User: The target is a chemosensory protein.

Target sequence: MKCIYVLSFLLALAAVQAEDKYSTENDNLDIDAVVANVDTLTNFVACFVDQEPCDAVAADFKKDIQEAVTTRCAKCTDAQKHIFYKFILGLKEELPRGYEEFRRKYDPENKHFSALENAVSPA

Starting minibinder: QQQQQQQQGGGSAQQQREQRRLARLIDLVPGASPRTARRLLESANFRRLMARYYPHFRDSPEMERLRAYVAELEARDQ

Model: All structures and changes in binding discussed here are computed predictions, not laboratory measurements.

User: What does R24F do in the binder's first helix?

Model: It is computed to be favorable and becomes the current lead. Binder Arg24 lies against target Ala46 and Gln51 and forms a salt bridge with Glu101. Phe24 gives up that bridge but keeps the other contacts and adds Val49. The ring probably suits this largely nonpolar patch better than a charged side chain does.

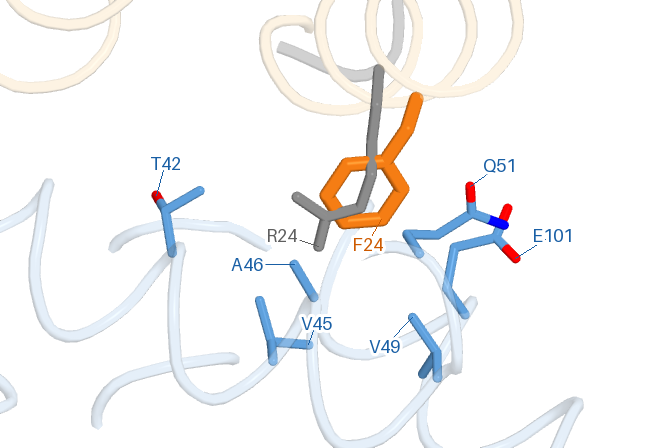
R24F, with the old side chain gray, the new one orange, and target residues including Ala46, Val49, Gln51 and Glu101 blue. Dashes in these pictures mark polar contacts in a single prediction; some don't hold up in repeat predictions, and the text doesn't count them.

User: What about adding R21K/T36A, in the first and second helices?

Model: The calculation strongly favors the pair, and both mutations are carried forward. Binder Lys21 keeps the arginine's salt bridge to target Glu52. Binder Ala36 loses the threonine's hydrogen bond to target Glu94 and nestles against Val38 and Glu94, while binder Ser33 gains a backbone-to-backbone hydrogen bond with Glu94. A smaller residue at 36 may let the chains settle closer, though neither mutation is tested alone.

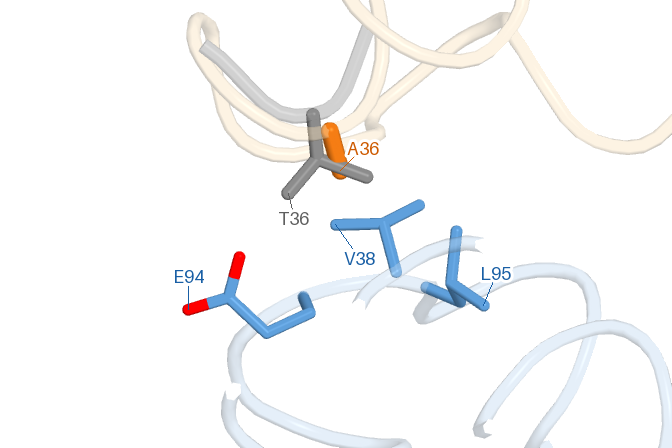
T36A beside target Val38, Glu94 and Leu95.

User: How does L28V/A32V fare?

Model: It is strongly disfavored, with no reliable binding arrangement predicted. In the current lead, Leu28 in the first helix rests on target Leu95, and Ala32 in the following loop grazes target Glu94, Leu95 and Pro96. Valine might be too short at 28, too bulky at 32, or both.

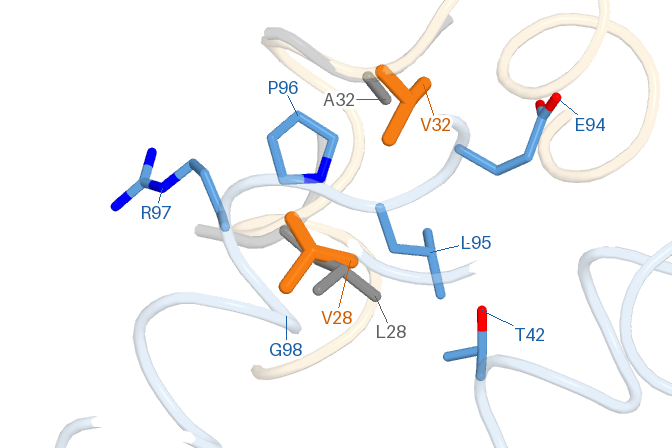
L28V/A32V near target Glu94, Leu95, Pro96 and Arg97.

User: And F24Q/R65D?

Model: This variant is computed to be very unfavorable. Binder Gln24 keeps target Gln51 but loses Ala46 and Val49. In the binder's fourth helix, Asp65 replaces a like-charge approach to target Arg97 with a salt bridge, which apparently cannot make up for the lost packing.

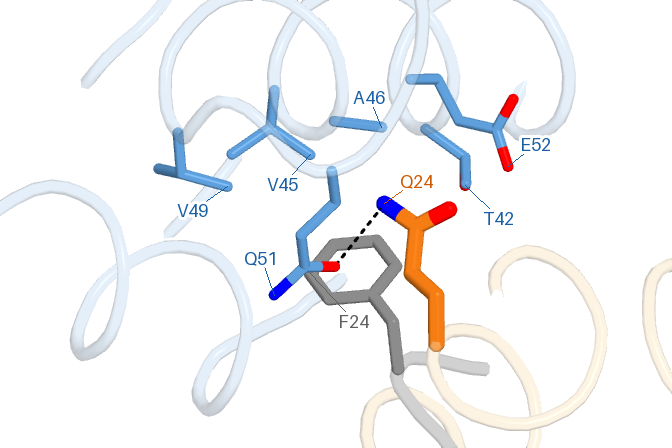
F24Q with target Ala46, Val49 and Gln51.

User: What happens with F24Q/V29A?

Model: The calculation strongly disfavors it and cannot place the binder with confidence. Binder Val29 has no consistent target contact to lose, so removal of the Phe24 ring is a plausible cause, although Ala29 could also affect the binder's own fold.

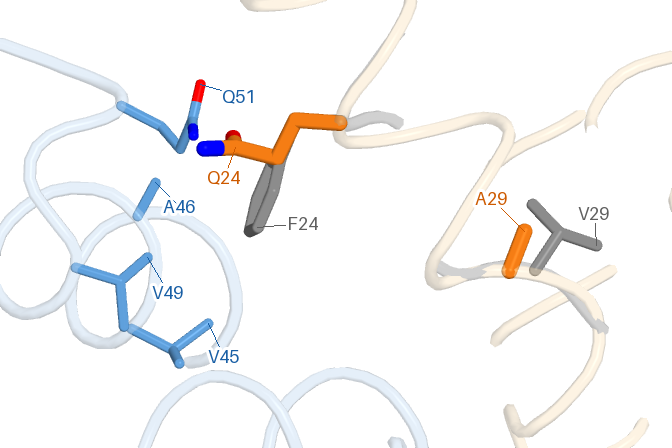
F24Q/V29A overlaid on the current lead's pose, near target Ala46, Val49 and Gln51.

User: What is predicted for F24I/R35E?

Model: It is highly unfavorable in the calculation, and no dependable pose emerges. Isoleucine is nonpolar but may not cover the patch as the flat ring does. Binder Arg35, in the second helix, hydrogen-bonds to the backbone of target Ala36 and pairs with target Glu94, which a glutamate would be expected to repel. Either mutation could be responsible.

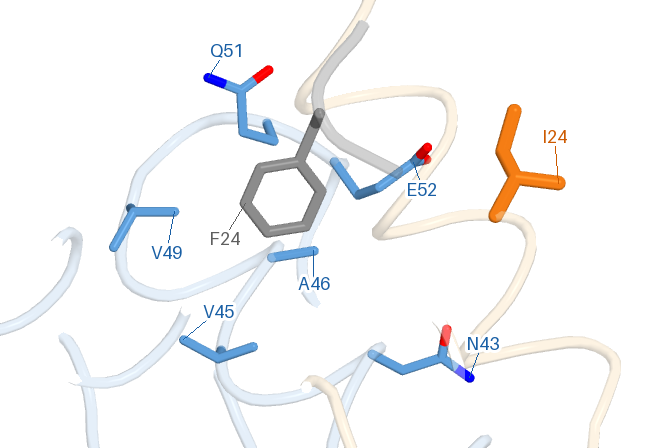
F24I superimposed on the current lead's pose, beside target Ala46, Val49 and Gln51.

User: What about L28D alone?

Model: It is strongly disfavored by the calculation, leaving the binder's placement uncertain. Binder Leu28 makes a nonpolar contact with target Leu95, and a short, charged aspartate would probably give up water there with little in return.

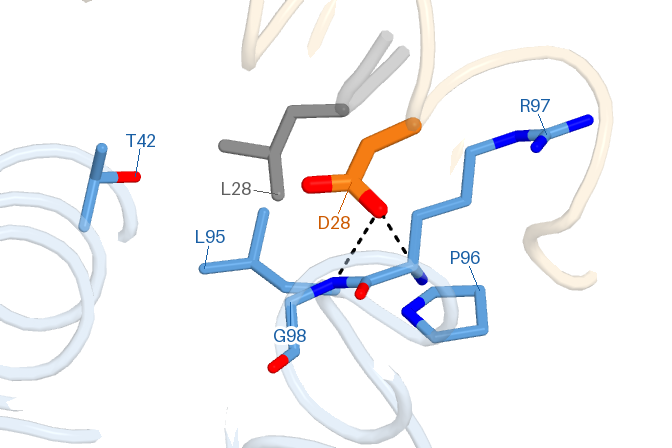
L28D near target Thr42, Leu95 and Arg97.

User: How does D27P compare?

Model: It is computed to be about neutral, so the current lead stays. Binder Asp27, in the first helix, has a salt bridge and a backbone hydrogen bond to target Arg97, but sits near the like-charged Glu101. Pro27 only brushes Arg97, and binder Leu28 switches from target Leu95 to Arg97. Lost attraction and relieved repulsion may roughly cancel.

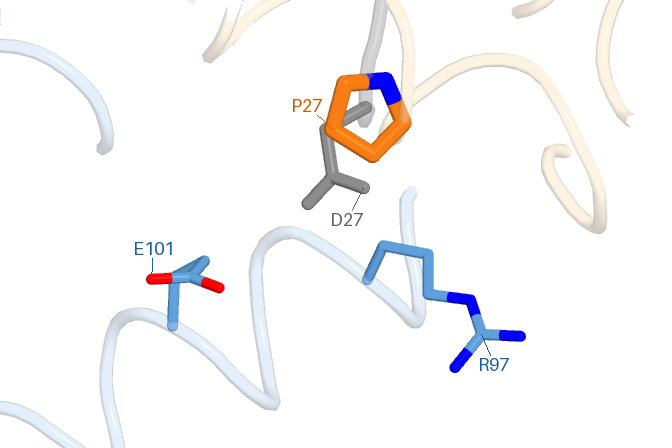
D27P with target Arg97 and Glu101.

User: And A32E/R35M?

Model: The calculation finds this pair very unfavorable. Binder Glu32 gains packing against target Leu95 and Arg97 and hydrogen bonds to the backbone of Arg97 and Gly98. However, Met35 loses the arginine's links to target Ala36 and Glu94, and binder Ser33 loses its backbone bond to Glu94. The hold around Glu94 may matter more than the new contacts.

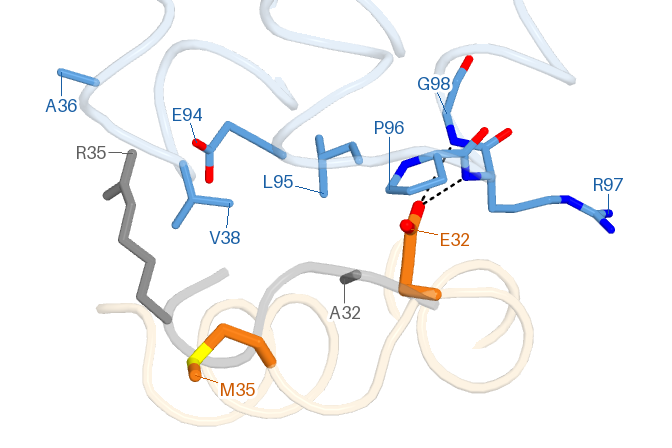
A32E/R35M among target Ala36, Glu94, Leu95, Arg97 and Gly98.

User: What does F24S/R65K do?

Model: It is computed to be unfavorable by a wide margin. Binder Ser24 loses target Ala46 and Val49 and scarcely reaches Gln51, while binder Lys65 makes no lasting contact. The binder's second helix also loses some packing. Serine is probably too small and polar to replace the ring, though its effect is not isolated.

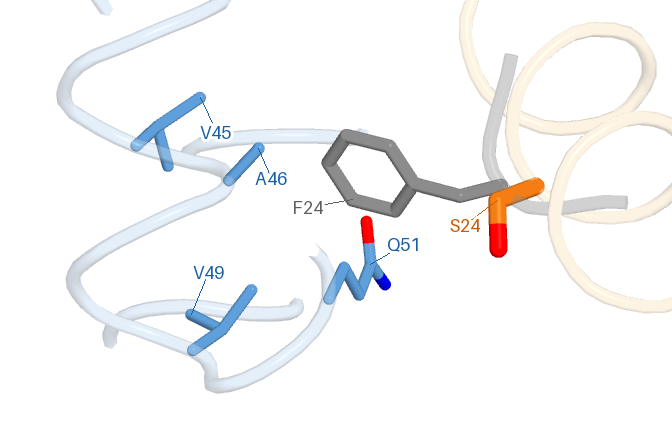
F24S beside target Ala46, Val49 and Gln51.

User: What about R20Q/D27R, both in the first helix?

Model: This variant is favored by the calculation and becomes the current lead. Binder Arg27 gives up the aspartate's bonds to target Arg97 but forms a salt bridge with Glu101, where like charges faced each other before. Binder Phe24 now touches Glu101 too. Gln20 only skims target Gln51, as Arg20 does, so the charge reversal is the likelier contributor, but the pair cannot prove it.

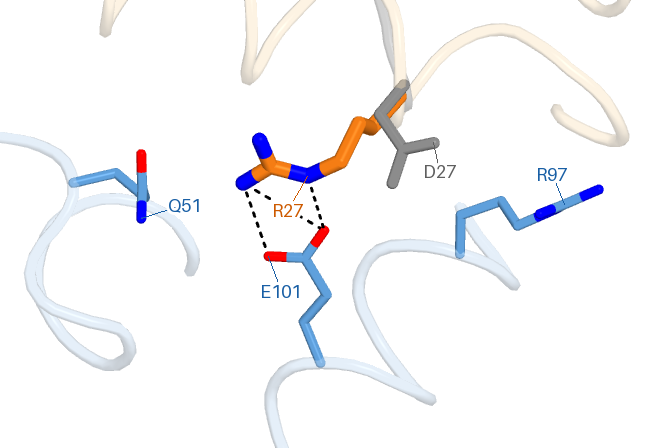
D27R with target Gln51, Arg97 and Glu101.

User: How does F24Q/L28Q fare on that background?

Model: The calculation heavily disfavors it and yields no trustworthy pose. In the current lead, Phe24 covers target Ala46, Val49, Gln51 and Glu101, while Leu28 meets target Leu95. Making both polar presumably strips much of the hydrophobic contact from the first helix.

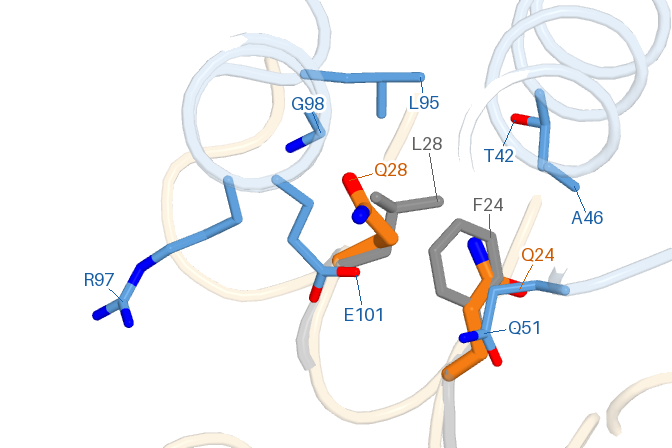
F24Q/L28Q laid over the current lead's pose, near target Ala46, Gln51, Leu95 and Glu101.

User: And L28Q/A36R?

Model: It is computed to be strongly unfavorable. Binder Gln28 still touches target Leu95 and adds hydrogen bonds to Glu101 and the Gly98 backbone. Binder Arg36 leaves target Val38, bonding to the Glu93 backbone and forming a salt bridge with Glu94. The binder shifts, and its Ser33 loses its hold on Glu94. The new polar contacts seem to come at the expense of the earlier fit.

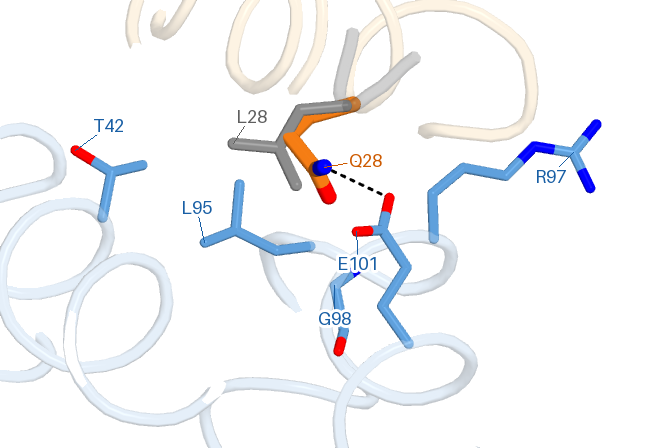
L28Q among target Leu95, Arg97, Gly98 and Glu101.

User: What happens with K21N/A32I?

Model: It is strongly disfavored, and the predicted complex is unreliable. Binder Lys21 lies against target Glu52, which a shorter asparagine may not reach. Isoleucine at 32 could crowd the binder's loop where alanine only grazes the target. The two effects cannot be separated.

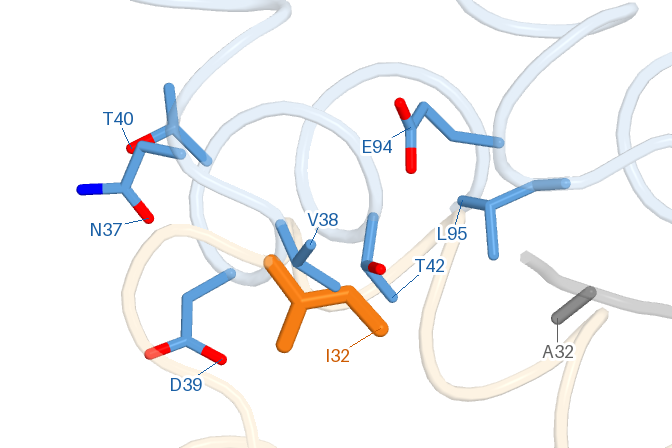
A32I overlaid on the current lead's pose, with target Val38, Thr42, Glu94 and Leu95.

User: What does L40Y do in the second helix?

Model: The calculation rates it very unfavorable. Binder Tyr40 keeps the leucine's contacts with target Val38 and Thr42 and adds a hydrogen bond to Thr42, but binder Ala36 comes away from target Glu94. The larger ring may nudge the helix, although the contacts do not fully explain so large a drop.

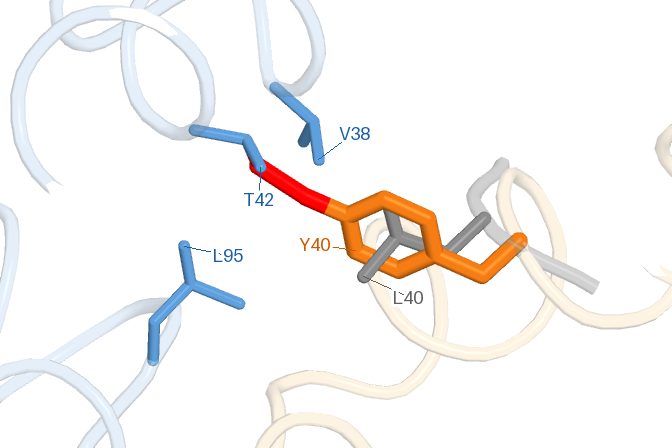
L40Y beside target Val38, Thr42 and Leu95.

User: How about A32L/R65H?

Model: This variant is heavily disfavored by the calculation, with no convincing placement on the target. Histidine should ease the repulsion between binder Arg65 and target Arg97, so suspicion falls more on leucine replacing the lightly touching Ala32. Every larger residue tried at 32 fares badly, though always alongside another mutation.

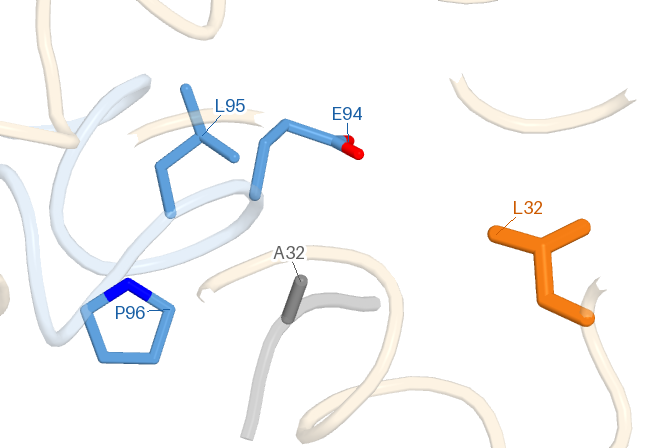
A32L superimposed on the current lead's pose, near target Glu94, Leu95 and Pro96.

User: And G31F, in the same loop?

Model: It is computed to make essentially no difference and is not kept. Binder Gly31 hardly reaches target Pro96, whereas Phe31 leans on Arg97. Binder Arg27 also replaces Arg65 as the like charge near Arg97. The position seems to have room for a ring without profiting from it.

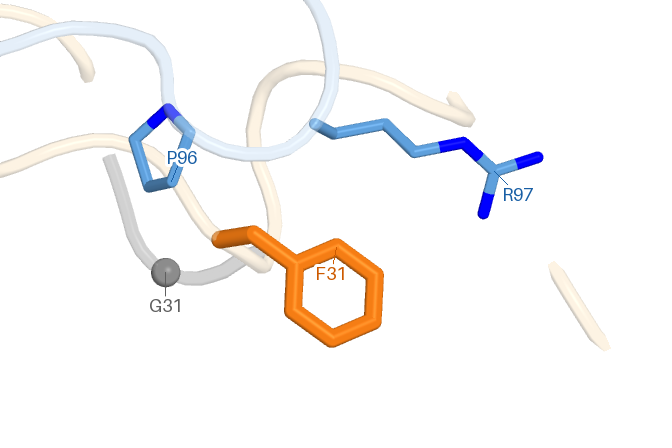
G31F with target Pro96 and Arg97.

User: Which design comes out best overall?

Model: The variant carrying R20Q/R21K/R24F/D27R/T36A is strongly favored by the calculation over the start, and its interface is predicted with confidence.

Final sequence: QQQQQQQQGGGSAQQQREQQKLAFLIRLVPGASPRAARRLLESANFRRLMARYYPHFRDSPEMERLRAYVAELEARDQ

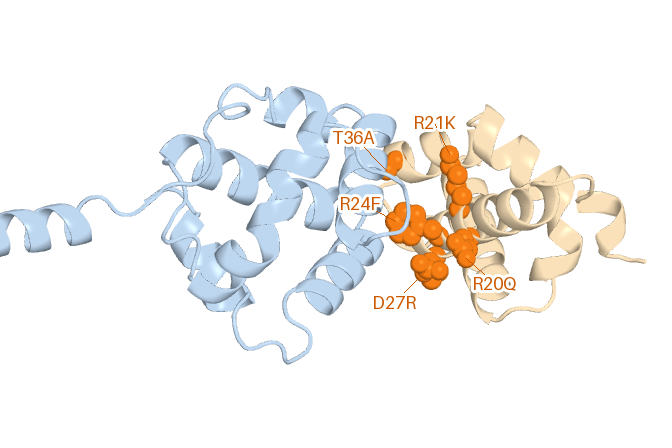
The whole final complex, with the target pale blue, the binder pale orange and side chains that differ from the start as orange spheres.

User: What does this target want from a binder?

Model: The predictions favor hydrophobic side chains of the appropriate size: an aromatic Phe24 on target Ala46, Val49 and Gln51, Leu28 on target Leu95, and Leu40 on target Val38 and Thr42. Each has support from a single mutation.

Around these, they favor binder Arg27 facing target Glu101, binder Lys21 alongside target Glu52, and small alanines at binder positions 32 and 36. Binder Ser33 and Arg35 hold target Glu94, and binder Arg39 pairs with target Asp39. These preferences are less certain, since they rest on paired mutations or modelled contacts alone.

The predictions argue against polar residues at binder positions 24 and 28, tyrosine at 40, extra bulk at 32 or 36, and removal of Arg35. An added hydrogen bond or salt bridge is not expected to help if it costs the hydrophobic packing or the close fit at target Glu94.